Nanobody variants against an ACT domain protein from Pseudonocardia

The surface this nanobody covered, on an ACT domain-containing protein from Pseudonocardia, was made mostly of strands and loops. It combined a hydrophobic patch of leucine, isoleucine, valine and alanine with several arginines and aspartates. All structures and binding outcomes described here were predicted by computer, and none came from an experiment.

Target sequence: MSAMSTPSSVDAPADSAVDSAVEGAPSPAACDAHPFSLLVADGGDGLAKVLVTLRSRRYQLRELRADLSGDIGRVEGSVEPDGRDPELLLEQLRRVVAVVRAEHG

Starting nanobody: EVQLVESGGGLVQPGGSLTLSCAASGFTSSDHFTAWYRQAPGKKRELVAGIPDDGRTRYMDSVKGRFTISRDNAKNSVYLQMNSLRAEDTAVYYCATYLYYGNDFEKVWGQGTLVTVSS

Predicted structure:
């Protein structure tokens, strides 16, 4: 909680809205998912290597889309947050031999 | 048009070394991902090593520590240094380059070079 308690409240009392009815927190998916965007070589075999890596590193996929119809595979997805640095996810994906490029989504 | 020509294959004893070369003509290598693939008899072709335009090399697990991919942009060439060769490294080795082509990639293959590791 401490990471979010101050910036959105411009020195205003946090409690002026202390009415349970105003507890519309942002959607967790919009605030906390770790997206990734990959260019993947080797078609379905390349995608399989990506999925194996996500599994072996214990990431929980939330969403995955892949278009393997072209000369390079285009993969978009996201994982549930788990306390690890989002940049670690990208570095682990970049070590996959089939991953040509990996960026935050 | 881009062409890739591999060379350096041959017969070598286990524990030996070879250097494969992949020379590109008709294009500079900027903004390209170049990879080595291999295909052993009766097996599916597999991606062995890759070198993207940023130079961050990648390898399949079984060759890490033994193979090194490198690029010489002045010669438009990519190399695969293979050390500590084993019988299971026997395969036809192909280089491939993924070229930017508008908003997509085009893959260009070399002809392949045979590496045989046998005593």
């Amino acid at each position: 909680m401490s990471a979010m308690s101050t910036p959105s409240s411009v020195d205003a009392p946090a409690d002026s809205a202390v009415d349970s009815a105003v507890e519309g927190a942002p959607s967790p998916a919009a605030c906390d998912a770790h997206p990734f965007s990959l260019l993947v070589a080797d078609g379905g075999d390349g995608l399989a290597k990506v999925l194996v890596t996500l599994r072996s590193r214990r990431y929980q996929l939330r969403e995955l889309r892949a278009d393997l119809s072209g000369d390079i595979g285009r993969v978009e997805g996201s994982v549930e947050p788990d306390g690890r640095d989002p940049e670690l996810l990208l570095e682990q994906l970049r070590r996959v031999v089939a991953v040509v490029r990996a960026e935050h989504g | 048009e881009v062409q890739l020509v591999e060379s350096g294959g041959g017969l070598v004893q286990p524990g030996g070394s070879l250097t494969l070369s992949c020379a590109a003509s008709g294009f500079t290598s900027s903004d390209h991902f170049t990879a080595w693939y291999r295909q052993a008899p009766g097996k599916k072709r597999e991606l062995v090593a890759g070198i993207p335009d940023d130079g961050r090399t990648r390898y399949m697990d079984s060759v890490k520590g033994r193979f090194t991919i490198s690029r010489d942009n002045a010669k438009n060439s990519v190399y695969l240094q293979m050390n500590s060769l084993r019988a299971e490294d026997t395969a036809v080795y192909y280089c491939a380059t993924y070229l930017y082509y508008g908003n997509d990639f085009e893959k260009v293959w070399g002809q392949g070079t045979l590496v045989t590791v046998s005593s």

Residues are numbered sequentially along each chain, not by an antibody scheme. At the start, the binder's Phe33, Leu47, Tyr98 and Phe105 covered the hydrophobic patch, while its Lys44 and Asp53 formed salt bridges with target Asp45 and Arg101. Each round made one or two swaps in the working design, meaning the best nanobody so far.

Round 1 tried Phe105Tyr in CDR3, and binding was expected to stay level with the starting design. Either ring rested on target Leu39 and Ile72, so the added hydroxyl seemed to be tolerated without contributing much. Phe105 stayed.

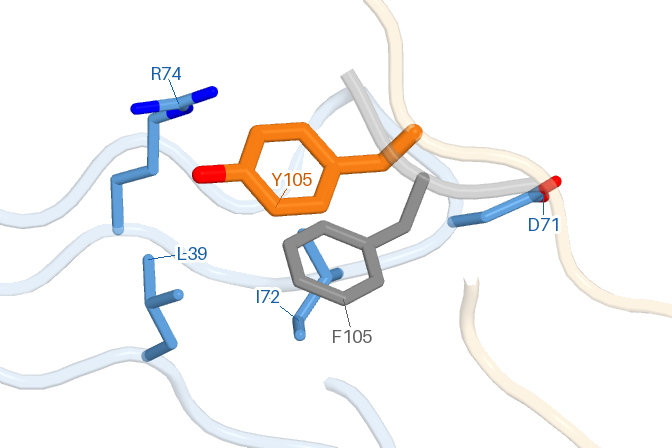
Phe105Tyr, with the old side chain in gray, the new one in orange, and target Leu39, Asp71, Ile72 and Arg74 in blue. Dashes in these pictures mark polar contacts in a single prediction; the description keeps to bonds found in a majority of the models.

Round 2 made Asn103Asp in CDR3, and predicted binding moved neither way. Both residues hydrogen-bonded to target Arg74 through their backbone, and the new negative charge formed no salt bridge. The swap was not kept.

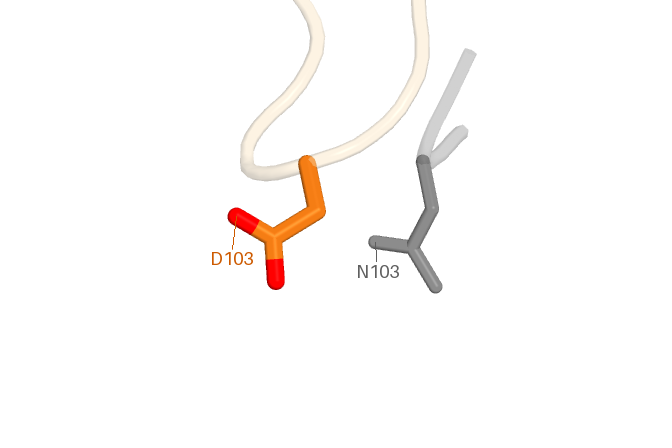
Asn103Asp, with no target residue near enough to draw.

In round 3, the binder bearing Phe33Gln in CDR1 and Phe105Tyr was predicted to fall far behind the working design. It could not be placed reliably on the target. Since Phe105Tyr alone had been neutral, the likely cause was trading the ring that lay on target Val100 for a polar amide.

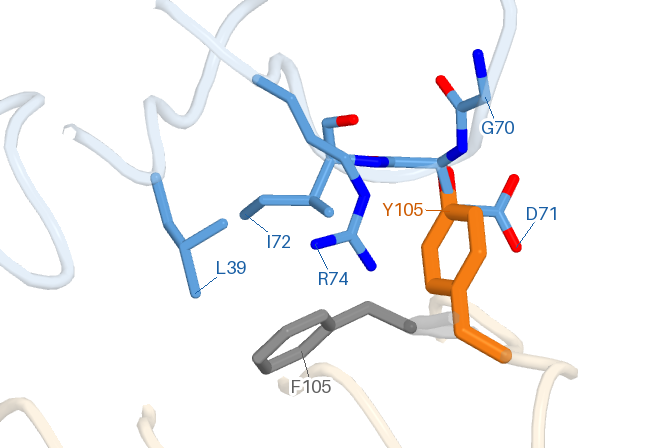
Phe105Tyr in the double variant, laid onto the earlier pose beside target Leu39, Ile72 and Arg74.

Round 4's Pro52Leu variant, in CDR2, was predicted to bind far worse. Proline had only grazed target Val100, yet without it no dependable pose emerged. Its rigid ring may have helped shape the loop.

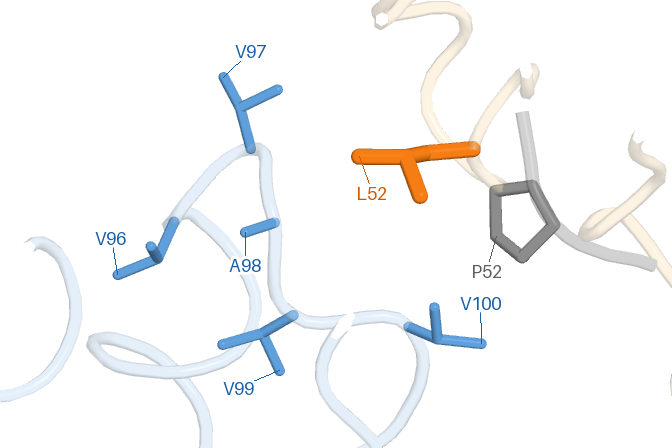
Pro52Leu beside target Val96 through Val100.

With Asp104Tyr in CDR3, in round 5, binding was expected to remain about the same. The aspartate had only brushed target Arg74, and tyrosine found no lasting partner, so little was at stake. The starting design stayed in place.

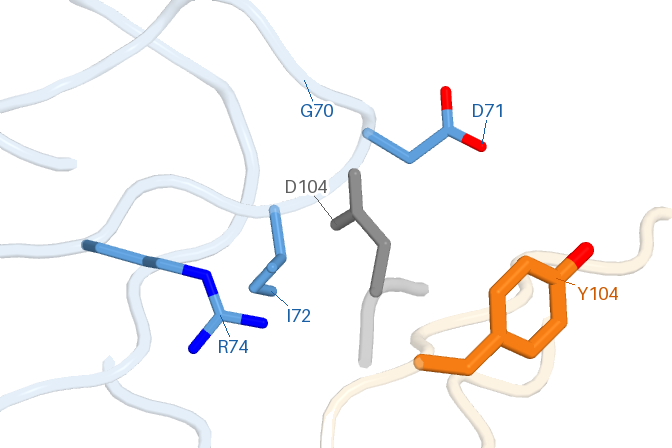
Asp104Tyr with target Gly70, Asp71, Ile72 and Arg74.

Round 6 made Arg58Leu in CDR2, and predicted binding went up. Arginine had hydrogen-bonded to the backbone of target Arg94 and Val99 and leaned on Val97. Leucine instead met target Ala41 in a shifted pose. The binder's Leu47 left target Val97 and Ala98, but its Arg56 escaped a close approach to the like-charged target Arg94 and bonded to the backbone of Val99. Removing a positive charge beside this arginine-bearing surface may have helped. This became the working design.

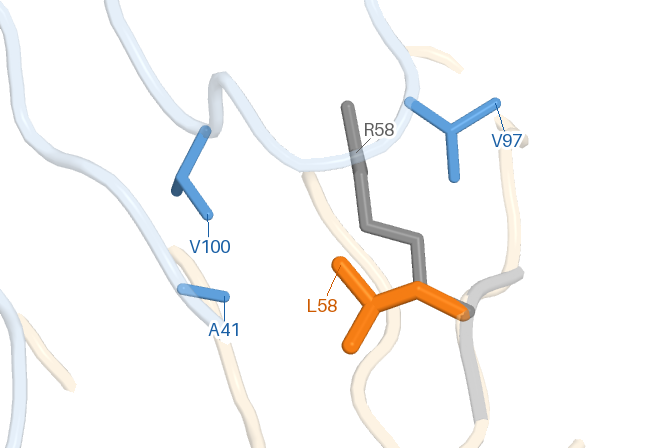
Arg58Leu with target Ala41, Val97 and Val100, the old binder laid onto the new pose.

In round 7, the binder bearing Tyr100Asp in CDR3 far outperformed the working design in the predictions. Tyrosine had lain against target Leu39 and Arg101, whereas aspartate formed a salt bridge with Arg101, plausibly a better use of that positive charge. The pose shifted again. Binder Tyr37 and Leu47 met target Asp42, and binder Lys44 paired with target Asp45, while the losses included a salt bridge from binder Asp104 to target Arg74. The swap was carried forward alongside Arg58Leu.

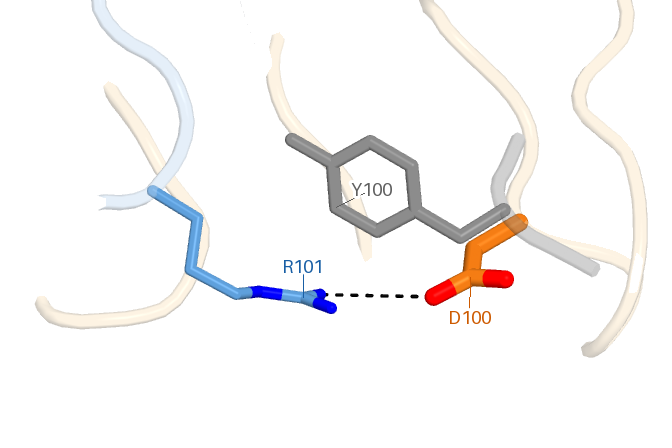
Tyr100Asp with target Arg101, the old binder laid onto the new pose.

Round 8's His32Met variant, in CDR1, was predicted to bind far worse. Neither residue touched the target consistently. Binder Tyr37 lost its contact with target Asp42, but that hardly explained so large a drop.

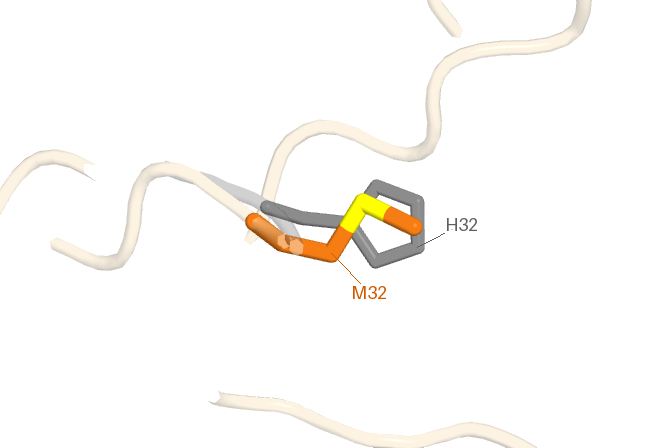
His32Met, with no target residue near enough to draw.

Once Leu58Met and Tyr98Phe were combined in round 9, binding was expected to fall sharply. Leu58 had by then settled on target Arg95 and Val97, and Tyr98, in CDR3, on target Ala41, Asp71 and Ile72. The variant had no reliable pose, and the effects of a more flexible side chain and a missing hydroxyl could not be separated.

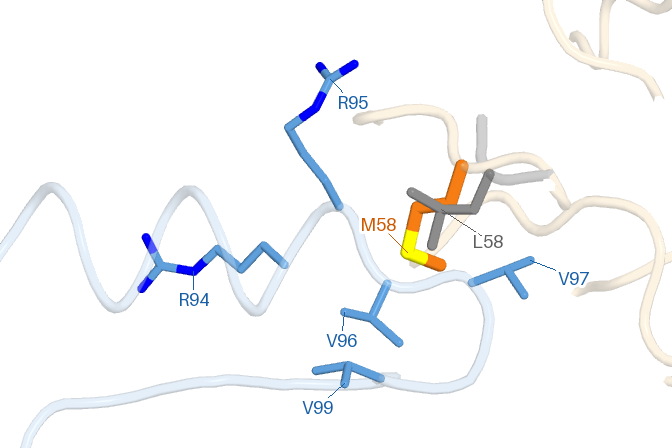
Leu58Met with target Arg94, Arg95, Val96, Val97 and Val99.

Round 10 paired Tyr98Phe with Asn103Ser, and predicted binding went down. Phenylalanine kept target Ala41 and Ile72 but lost Asp71, and binder Tyr37 lost target Asp42. Ser103 made a backbone hydrogen bond to target Arg74, which asparagine had only skimmed in this pose. The missing hydroxyl at 98 was a plausible cause, though neither swap was tested alone.

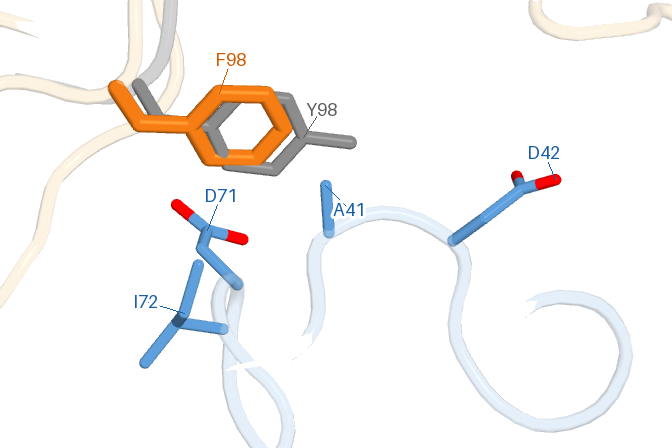
Tyr98Phe with target Ala41, Asp42, Asp71 and Ile72.

In round 11, the binder bearing Arg56Phe in CDR2 was predicted to trail the working design by a wide margin. Arginine had hydrogen-bonded to the backbone of target Arg94, Val99 and Val100. A phenyl ring cannot donate such bonds, and it ended up on target Leu61 in a different pose.

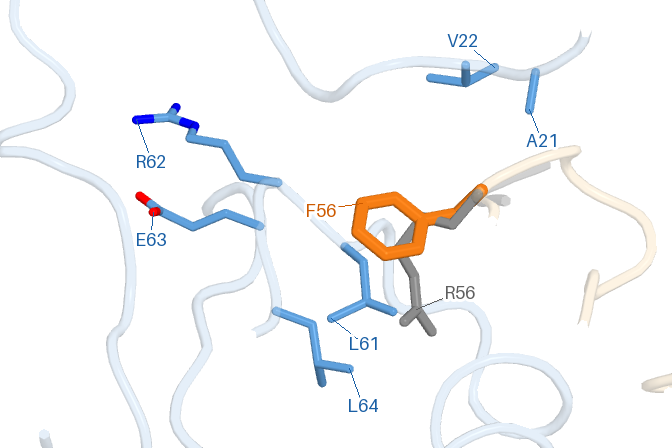
Arg56Phe near target Leu61 through Leu64, the old binder laid onto the new pose.

Round 12's Pro52Met variant was computed to bind far worse. The nanobody sat differently, with methionine against target Leu51 and Arg55 in place of proline's light touch on Val100. This again suggested a structural role for proline.

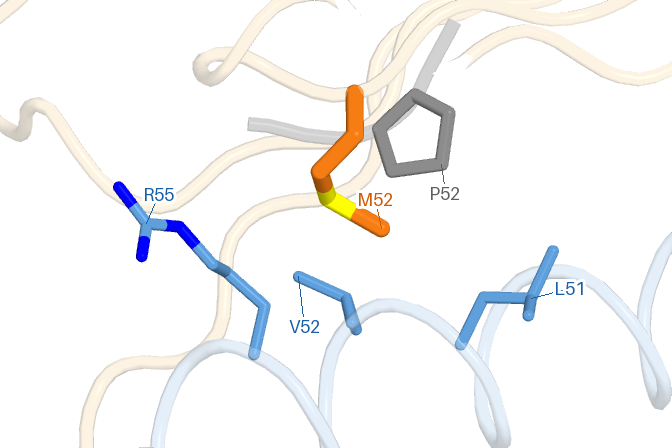
Pro52Met with target Leu51, Val52 and Arg55, the old binder laid onto the new pose.

With Asp104Thr in round 13, binding was expected to hold level. Both residues made only glancing contact with target Arg74, so the charge seemed dispensable. The working design kept Asp104.

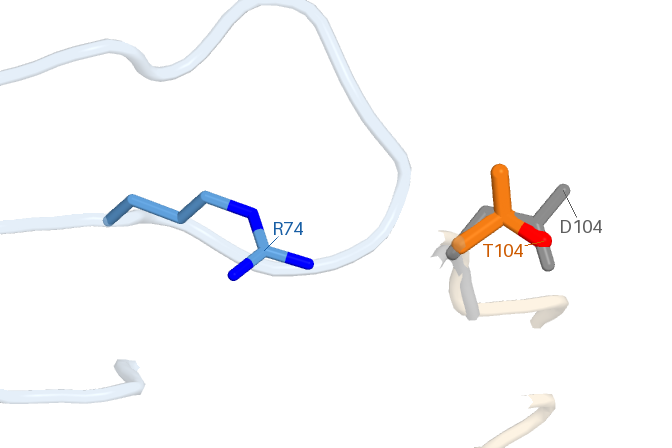
Asp104Thr beside target Arg74.

Round 14 made Tyr98Asn, and predicted binding declined. In a different pose, asparagine lay against target Lys49, Val96 and Val97 and bonded to the backbone of Arg95 and Val97. The small amide probably could not replace a ring spanning target Ala41, Asp71 and Ile72.

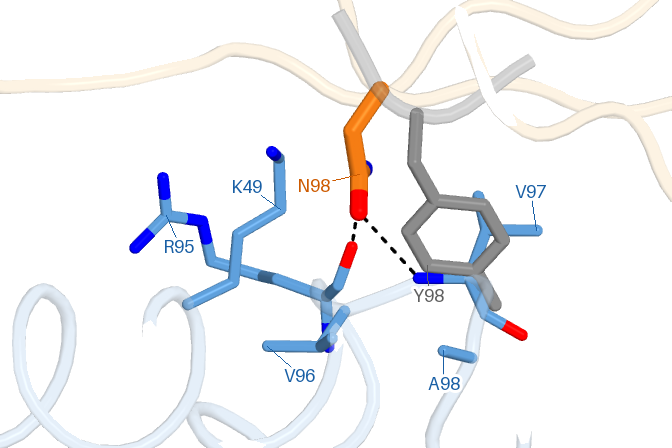
Tyr98Asn with target Lys49 and Arg95 through Ala98, the old binder laid onto the new pose.

In round 15, the binder bearing Tyr59His in CDR2 and Asn103Ser was predicted to outperform the working design. Histidine, like tyrosine, scarcely reached target Val97, while Ser103 again made the backbone hydrogen bond to target Arg74. The smaller serine may have let the loop settle closer, but neither swap could be credited alone. Both were carried forward.

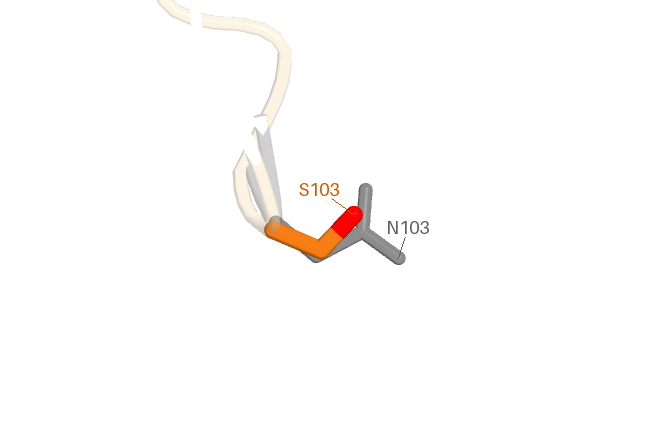
Asn103Ser, with no target residue near enough to draw.

Round 16's Phe33Arg variant was predicted to bind far worse. Phenylalanine had covered target Ala41 and Val100, and with arginine no trustworthy pose was found. Like glutamine earlier, a polar side chain seemed ill suited to this hydrophobic spot.

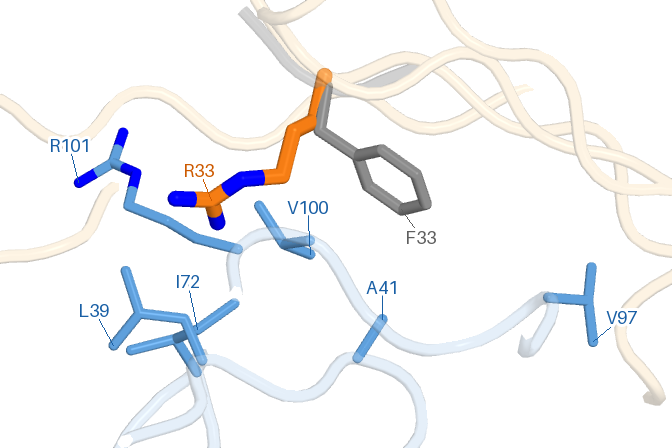
Phe33Arg laid onto the earlier pose, with target residues including Ala41, Val100 and Arg101.

Once Asp31Ile was introduced into CDR1 in round 17, binding was expected to decrease. Neither residue had a stable contact with the target, so the interface offered no explanation.

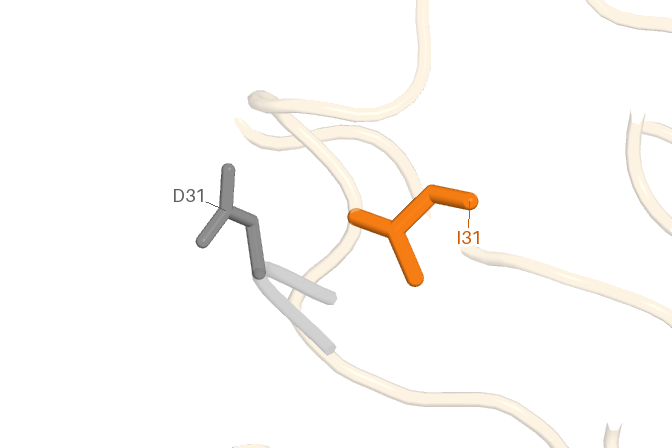
Asp31Ile, the old binder laid onto the new pose, with no target residue near enough to draw.

Round 18 tried Phe105Met, and predicted binding moved downward. Methionine kept target Leu39 and Ile72 and even reached Val100, but binder Tyr98 lost target Asp71. Since tyrosine had been tolerated here, a flat ring may have mattered more than extra reach.

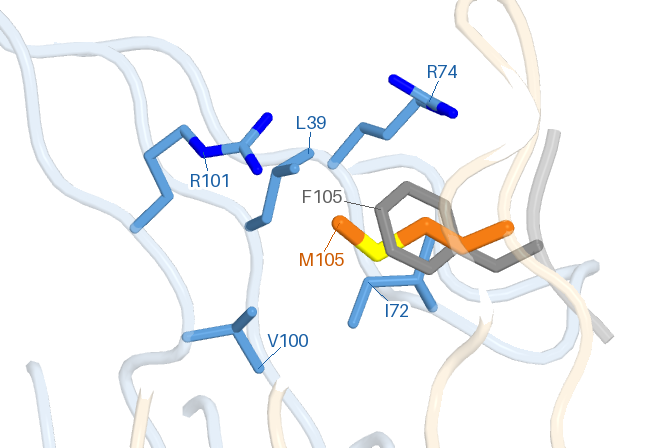
Phe105Met with target Leu39, Ile72, Arg74, Val100 and Arg101.

In round 19, the binder bearing Arg56Trp fell far short of the working design in the predictions. The bonds to the target backbone were lost, and tryptophan lay on target Leu51 and Leu61 in another pose. As with phenylalanine, aromatic bulk apparently could not stand in for arginine's hydrogen bond donors.

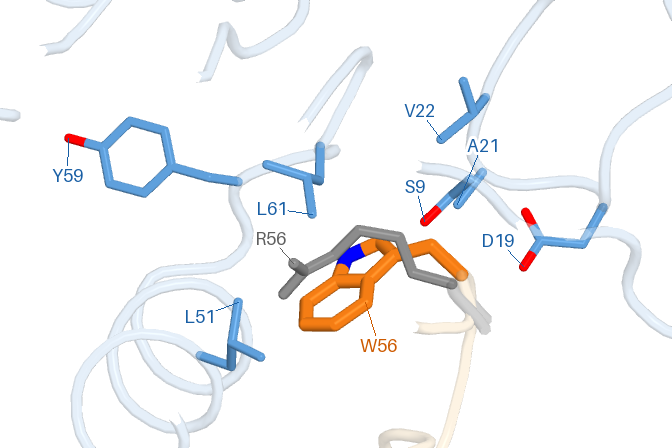
Arg56Trp near target Leu51, Tyr59 and Leu61, the old binder laid onto the new pose.

The best design overall came from round 15. It carried Arg58Leu, Tyr59His, Tyr100Asp and Asn103Ser, and was predicted to bind far better than the start, with a confidently modelled interface.

Final nanobody: EVQLVESGGGLVQPGGSLTLSCAASGFTSSDHFTAWYRQAPGKKRELVAGIPDDGRTLHMDSVKGRFTISRDNAKNSVYLQMNSLRAEDTAVYYCATYLDYGSDFEKVWGQGTLVTVSS

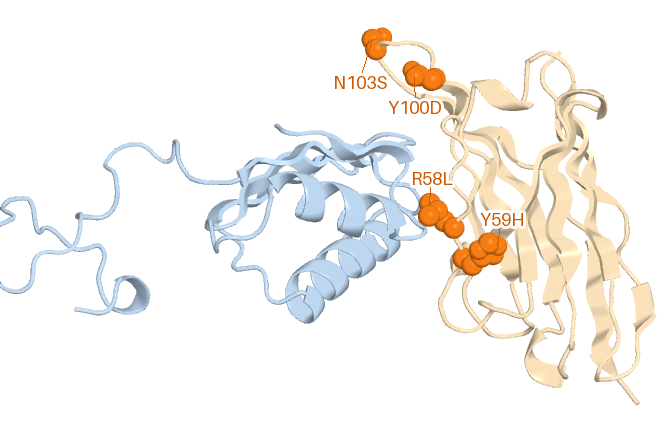
The final complex, with the target in pale blue, the binder in pale orange and the side chains that differ from the start as orange spheres.

Against this target, the predictions favored hydrophobic cover paired with well-placed polar groups. They preferred aromatic rings at three binder positions: Phe33 on target Ala41 and Val100, Tyr98 on target Ala41, Asp71 and Ile72, and phenylalanine or tyrosine at 105 on target Leu39 and Ile72. Leucine suited position 58, against target Arg95 and Val97. Among polar contacts, they favored Asp100 opposite target Arg101 and Arg56 donating hydrogen bonds to the target backbone. Ser103, bonded through its backbone to target Arg74, was favored together with His59, and the binder's framework added a salt bridge from Lys44 to target Asp45.

The predictions argued against polar residues at binder position 33, aromatic ones at 56, and giving up the rings at 98 and 105. Position 104 tolerated both swaps tried, but sparse contact did not always mean freedom: Asp31, His32 and Pro52 hardly met the target, and replacing any of them lowered predicted binding.